Mutational analysis of a nanobody designed against a DUF3592 domain

The target is a DUF3592 domain-containing protein from Chitinophagaceae.

Target sequence: MQDKAINKYIKYILFGGILLGITYMFFTGRIMSEKLKEKGVYKLGIISDIRNGKNGALHTCNYIYHGESFTTKFTAAGLGLQKGNLIFINFLPSDPKVCNPLYEIKVPPCLTIESSPEEGWKKLPPDTCR

Starting nanobody, numbered sequentially like the target: QVQLQESGGGLVQAGGSLRLSCAVSGSIERIFEVGWYRQAPGKQREFVASINSSDFTIYRDSVKGRFTISRDNAKNTVYLQMNSLKPEDTAVYYCNAEKDNPLNPFYTTKYWGQGTQVTVSS

Predicted structure:
């Protein structure tokens, strides 16, 4: 009987901890999404690796900000991307690891990884390639 | 811990060549990318070239066609062959390695070497 009561309190504490963790992740995720919309910039990244997996392909993408190379990874299926393809990356200048890879937006074919301004674009550039 | 030791820097005339080496040692498992950065006096450190574990290479536009990055896995060494050197290539060159976190491959750690001076005279 005492063991069942102790198990009940342990379960309650574990559930409370899980719920607090979920609530924390939700609010921090929303805060970061709002920062990215307000203060984010756009640069080009390059797909440097693609590895097939159970739930789609794991893509590795490199981008450069203030002379430093950053890496982000994302899993997606059916994109048709290859190593060497460029994608737009939306990221925070204050913490460039906080980013959103925009792999569904077409990149103008004349651009290279260094075509981006050093500070990045505030809005996606128009396609002015010939 | 990962240790990076650069070598091969020096003084060379414009149009000349140098080969930089980066010996990688220590806990080298799960290193997925090794690269080169450079920093001239009074300037920000800037990316030069990198090679990943699948041999994909990335170059700064200004060095493309002149510099070649390569890897020798038997020696755990990455090379930067620098041809057609220009005075604007003068800098301290740093090797950099990036390693996956074994518990979460979305988090990575960067390691840096001490640097090697490259000076290109006109």
């Amino acid at each position: 009987m005492q063991d069942k009561a102790i198990n009940k309190y342990i379960k309650y504490i574990l559930f409370g901890g899980i719920l607090l963790g979920i609530t924390y992740m939700f609010f921090t995720g929303r805060i970061m999404s709002e920062k990215l919309k307000e203060k984010g910039v756009y640069k080009l990244g390059i797909i440097s690796d693609i590895r097939n997996g159970k739930n789609g392909a794991l893509h590795t993408c490199n981008y450069i900000y203030h002379g430093e190379s950053f890496t982000t990874k994302f899993t997606a299926a059916g994109l048709g991307l290859q190593k060497g393809n460029l994608i737009f990356i939306n990221f925070l200048p204050s913490d460039p690891k906080v980013c959103n890879p925009l792999y569904e937006i077409k990149v103008p074919p004349c651009l290279t990884i260094e075509s981006s301004p050093e500070e990045g674009w505030k809005k996606l550039p128009p396609d002015t390639c010939r | 811990q990962v240790q990076l030791q650069e070598s091969g820097g020096g003084l060379v005339q414009a149009g000349g060549s140098l080969r930089l080496s980066c010996a990688v040692s220590g806990s080298i498992e799960r290193i997925f990318e090794v690269g080169w950065y450079r920093q001239a006096p009074g300037k920000q450190r800037e990316f030069v070239a990198s090679i990943n574990s699948s041999d994909f290479t990335i170059y700064r536009d200004s060095v493309k066609g002149r510099f070649t990055i390569s890897r020798d896995n038997a020696k755990n060494t990455v090379y930067l062959q620098m041809n057609s050197l220009k005075p604007e290539d003068t800098a301290v060159y740093y090797c950099n390695a990036e390693k996956d976190n074994p518990l979460n491959p979305f988090y990575t750690t960067k390691y840096w070497g001490q640097g090697t001076q490259v000076t290109v005279s006109s």

All structures and binding effects described here are predicted by computation rather than measured at the bench.

The first trial, I31->V in CDR1 of the nanobody, ranks higher than the starting design. Neither side chain holds a steady contact with the target, but nanobody E98 gains a hydrogen bond to target T71, so any benefit of the smaller residue is probably indirect. This variant becomes the current lead.

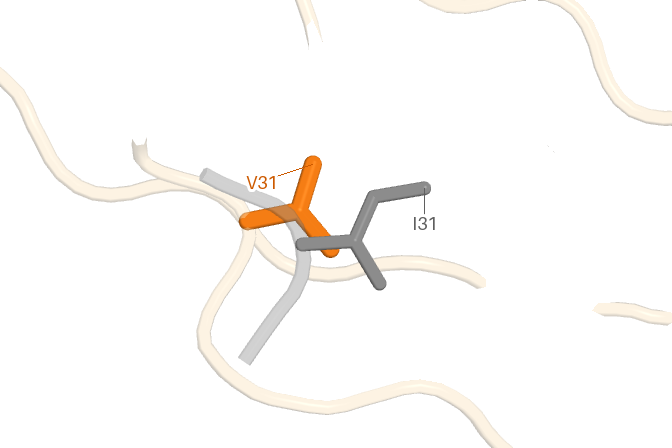
Close-up of I31->V, with the old side chain gray and the new one orange; target residues, blue in these views, are too distant to appear here. Each close-up shows one of several predicted models, with close polar atoms joined by dashes; the description keeps to bonds found in a majority of the models.

With E33->Q + S53->T + F106->L, one mutation in each CDR, predicted binding is improved. Q33 keeps the hydrogen bond to target N62 while shedding a negative charge, and T53 keeps the one to target R51 while adding a methyl group. L106 still rests against target K73 but no longer reaches target L58. These modest changes do not explain the gain, and all three mutations pass into the current lead.

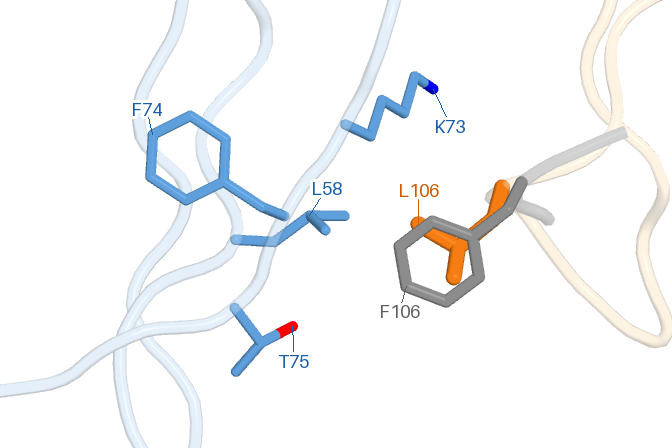
F106->L beside target L58, K73, F74 and T75.

The combination F32->L + S54->D + L106->F is predicted to be deleterious. In CDR2, S54 hydrogen-bonds to target D49, whereas D54 places a negative charge beside that acid, a repulsion that may outweigh its new salt bridges with target R51 and K83. L32 retains target K73 but loses T71, F106 gives up K73 and only grazes target K97, and the bond from Q33 to target N62 disappears. Any of these could contribute, and the current lead stands.

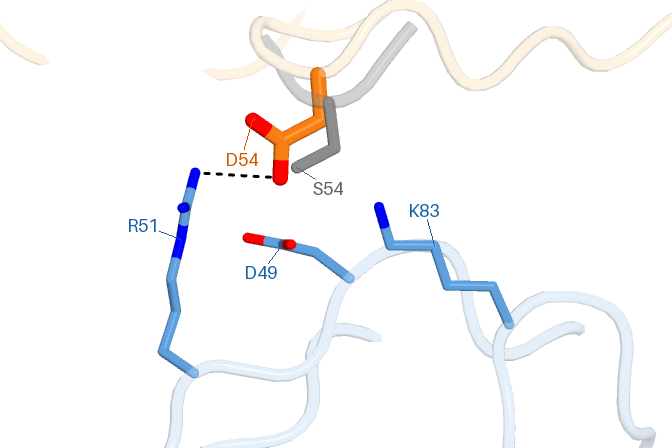
S54->D among target D49, R51 and K83.

Tested alone, L106->F is predicted to be neutral. The ring regains target L58 and packs against K73, yet the wider contact brings no clear advantage, so L106 stays. This suggests that the second trial owes its gain to Q33, T53 or both.

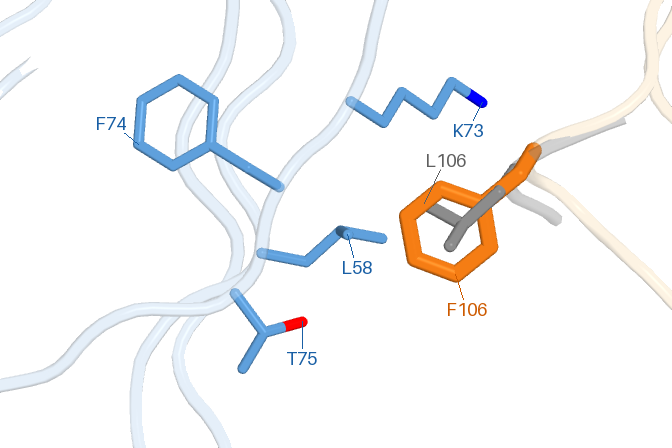
L106->F beside target L58, K73, F74 and T75.

The modelled interaction gets weaker with S54->Q + D100->N + L106->I. The longer Q54 merely brushes target D49 and K83, losing the hydrogen bond that serine makes. In CDR3, neutral N100 turns a salt bridge with target K73 into a hydrogen bond, while I106 packs on that lysine as leucine does. The two diminished polar contacts are the likelier causes, and nothing is carried forward.

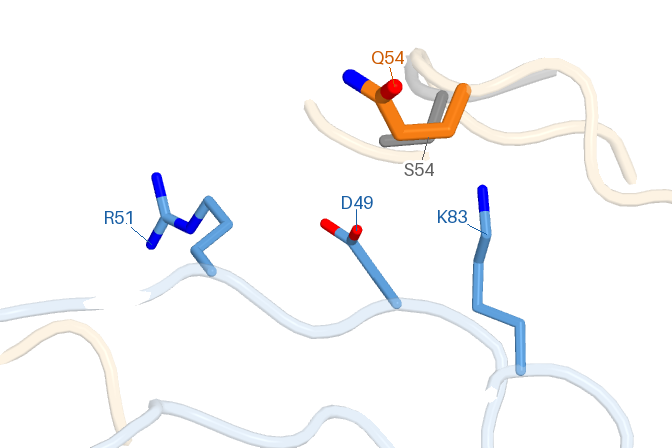
S54->Q near target D49, R51 and K83.

The next trial, F56->V + T108->A + K110->R, ranks far lower, and the variant cannot be placed on the target with confidence. In the current lead, F56 of CDR2 lies across target I46, S48, K83 and G84, a surface that valine is probably too small to cover. K110 of CDR3 forms a salt bridge with target E68 and a hydrogen bond to the backbone of S69, while T108 has no steady contact. Changes at 56 and 110 are thus both plausible causes, and the variant is discarded.

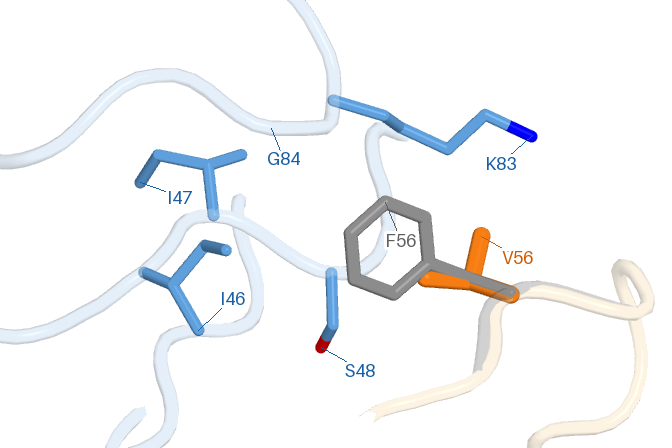
F56->V laid onto the earlier design's pose, with target I46, S48, K83 and G84.

N52->Y + E98->R + D100->S is predicted to destabilize the complex severely, leaving no reliable pose. Each replaced residue has a polar partner on the target: N52 bonds to the backbone of S48, E98 to T71, and D100 pairs with K73. Tyrosine may be too bulky at 52, and exchanging two acids for arginine and serine makes CDR3 more positive near a target lysine. These effects cannot be separated, and the current lead is kept.

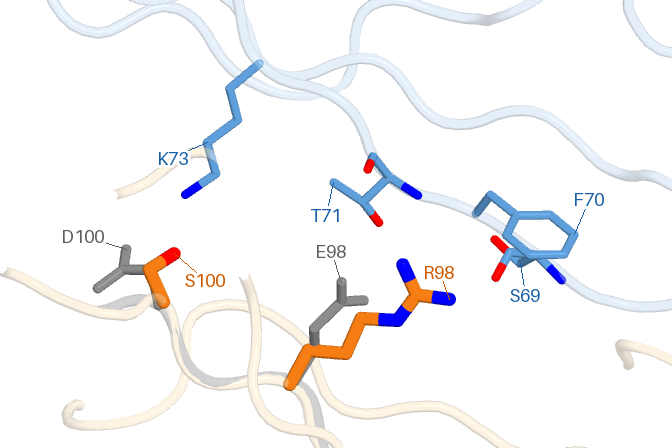
E98->R + D100->S laid onto the earlier design's pose, with target S69, F70, T71 and K73.

After Y107->S in CDR3, predicted binding is essentially unchanged. Neither residue engages the target steadily, so the aromatic ring appears dispensable. With no gain from removing it, Y107 remains.

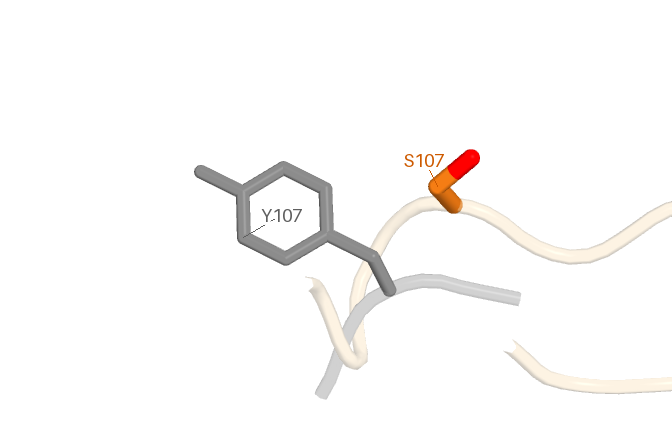
Y107->S, with no target residue close enough to be drawn.

F32->L + P105->E + L106->F is predicted to be beneficial. L32 again keeps target K73 and loses T71, F106 packs against K73, and Q33 loses its bond to target N62. P105 only skims target K73, and E105 is similarly peripheral to L58 and K73. An acid near the lysine could be favorable, although no salt bridge appears and the contacts offer no clear explanation. This set differs from the third trial only in having S54 and E105, which points to those positions for the reversal without separating them. All three mutations enter the current lead.

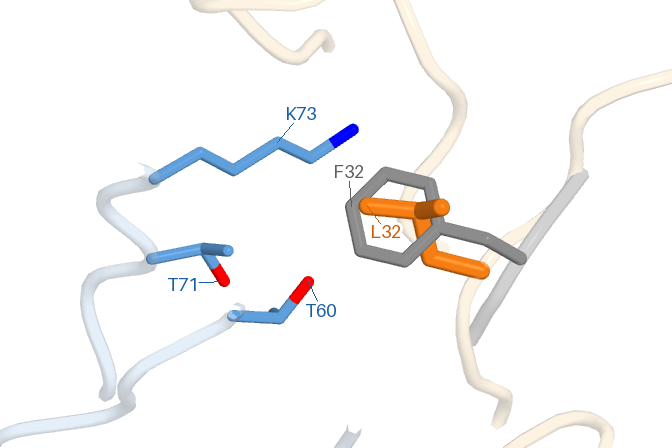
F32->L beside target T60, T71 and K73.

Predicted binding is reduced by S54->D + P102->G + Y107->S. Aspartate once more replaces the hydrogen bond to target D49 with neighboring like charges, despite forming a salt bridge with target K83. Positions 102 and 107 make no steady target contact before or after. Because Y107->S is neutral in the earlier background, suspicion falls on D54, though glycine in place of proline may also loosen CDR3. The current lead is retained.

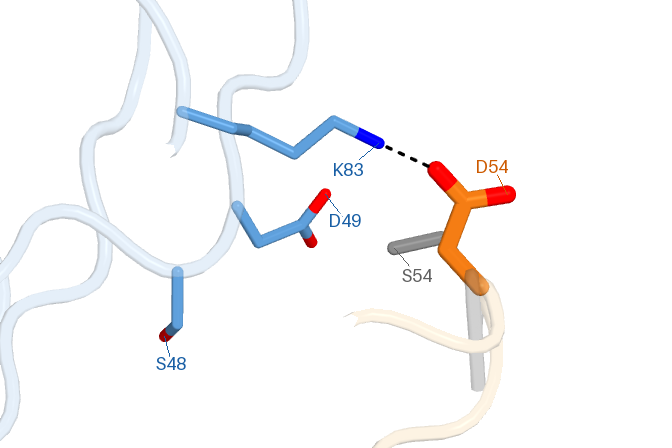
S54->D near target S48, D49 and K83.

The variant N52->Q + F56->Q + T108->I ranks far below the current lead and has no dependable pose. Glutamine lengthens the amide at 52, perhaps misplacing it for the bond to the backbone of target S48. At 56 it substitutes a flexible polar chain for the flat ring that covers the patch around target I46. T108 has only a marginal contact with target T71, making the CDR2 mutations the more natural suspects. None is adopted.

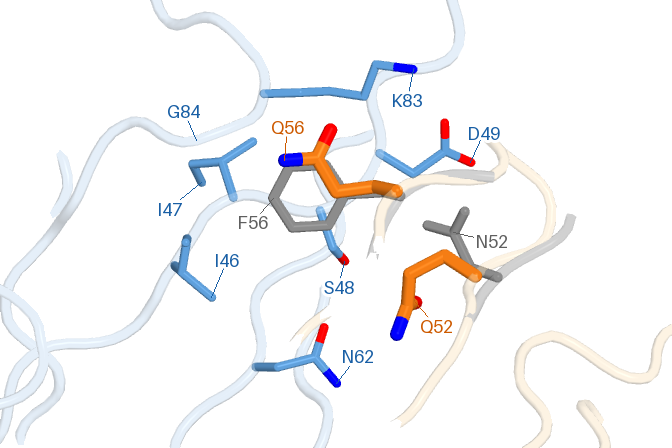
F56->Q + N52->Q laid onto the earlier design's pose, with target I46, S48, D49, N62, K83 and G84.

In CDR3, E98->L + F106->Y + T108->L is predicted to be strongly deleterious, and the binding mode becomes uncertain. Leucine cannot reproduce the hydrogen bond from E98 to target T71. Tyrosine adds a hydroxyl to the ring that packs on target K73, and L108 adds bulk near T71. Losing E98 is a reasonable but unisolated explanation, and the current lead is unaffected.

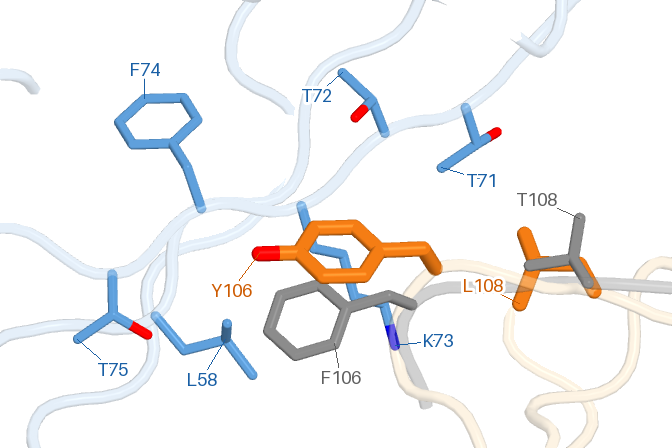
F106->Y + T108->L with target L58, T71, K73 and F74.

With N52->W + S54->K + T108->V, the modelled interaction gets much weaker. W52 trades the backbone hydrogen bond to target S48 for packing against S48, T60 and N62. K54 loses target D49 and scarcely meets K83, while V108 packs on target T71. The wider interface shifts too: nanobody L32, Q33 and F47 lose their contacts with target K73, T71 and S69, respectively. E105 gains packing on target L58 and D100 gains a salt bridge with target R51, but nanobody R30 also approaches that like-charged arginine. The bulky tryptophan may push the nanobody out of register, and the added contacts do not appear to compensate. The variant is set aside.

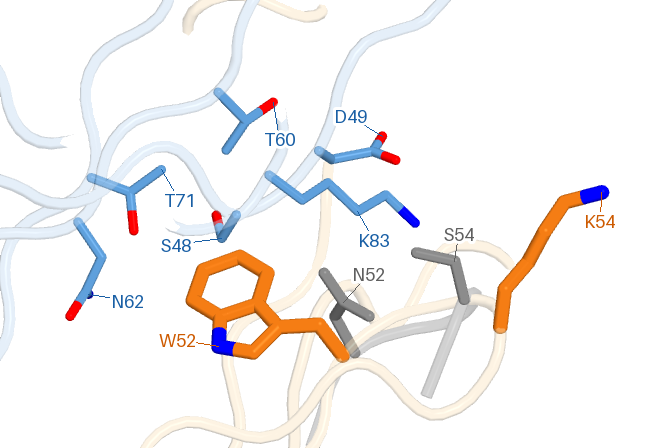
N52->W + S54->K with target S48, D49, T60, N62 and K83.

On its own, K110->R ranks far lower. Arginine preserves the positive charge and the hydrogen bond to the backbone of target S69, but the salt bridge with target E68 is lost, as is the bond from Q33 to target T71. The site therefore seems to depend on the reach and compact tip of lysine, which is kept. This mutation might also suffice to explain the large drop in the sixth trial.

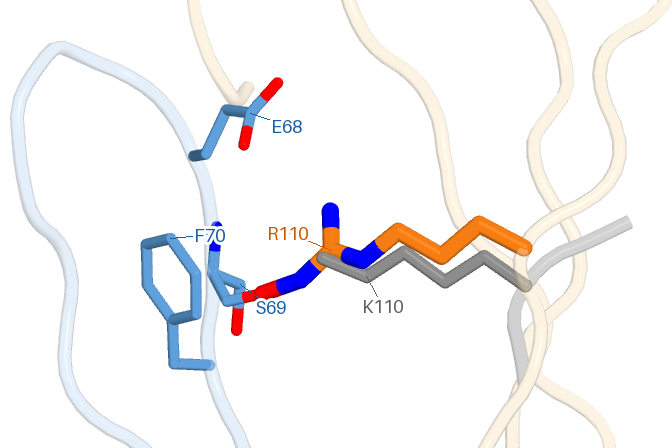
K110->R beside target E68, S69 and F70.

F56->L + D100->G + E105->D is predicted to destabilize the complex greatly, and no trustworthy pose emerges. Leucine remains hydrophobic but lacks the broad face that F56 presents to target I46, S48, K83 and G84. Glycine removes the side chain that pairs with target K73, while D105 shortens an acid at the rim of the interface. The first two changes look more damaging, though neither is isolated, and the current lead stays.

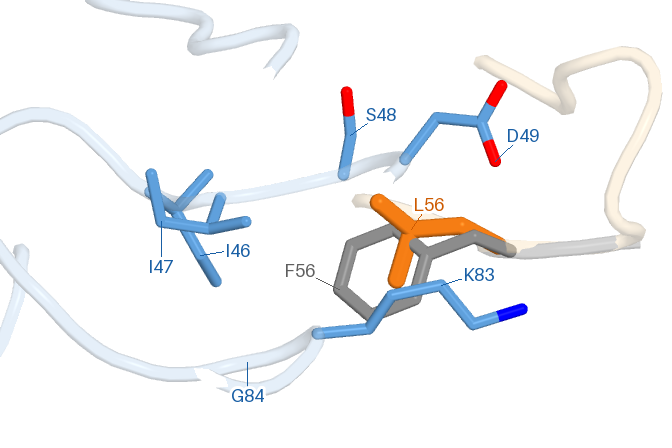
F56->L laid onto the earlier design's pose, with target I46, S48, K83 and G84.

The best design overall comes from the ninth trial and carries I31->V + F32->L + E33->Q + S53->T + P105->E, with F106 restored. It ranks far higher than the starting design, and its interface is predicted with confidence.

Final sequence: QVQLQESGGGLVQAGGSLRLSCAVSGSIERVLQVGWYRQAPGKQREFVASINTSDFTIYRDSVKGRFTISRDNAKNTVYLQMNSLKPEDTAVYYCNAEKDNPLNEFYTTKYWGQGTQVTVSS

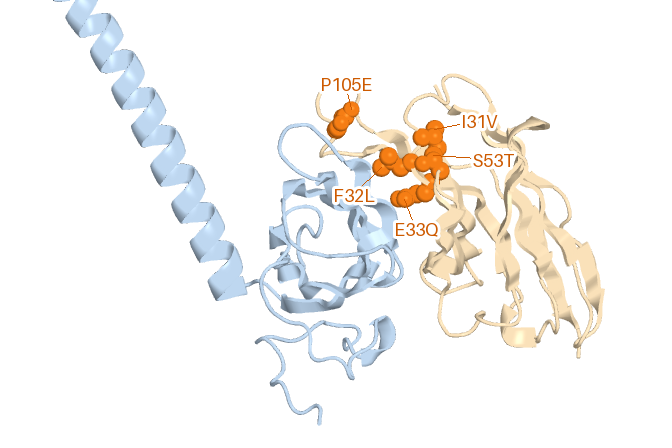
The final complex, with the target pale blue, the nanobody pale orange and the side chains that differ from the start as orange spheres.

The predictions favor a binder that fits closely along the target's strands. The clearest preference is for lysine at 110, pairing with target E68 and the backbone of S69, where even arginine is costly. Nearby, framework Y37 and F47 pack against target I64, E68 and S69 and bond to the backbone of S69 and G67, while framework K64 pairs with target E114, although these positions are untested. In CDR2, the favored pattern is an aromatic F56 over target I46, S48, K83 and G84, supported by I58, with the small polar N52 and S54 bonding to the target's S48 backbone and D49. Around target T71 and K73, the best design offers hydrogen bonds from Q33 and E98, a salt bridge from D100, and hydrophobic packing from L32 and F106, with leucine also tolerated at 106.

The predictions argue against larger residues at 52, a charged or long side chain at 54, loss of the ring at 56, and removal of the acids at 98 and 100, though all of these are inferred from combined mutations. The gains come from mutations that leave these central residues in place, including I31->V, which makes no steady contact with the target.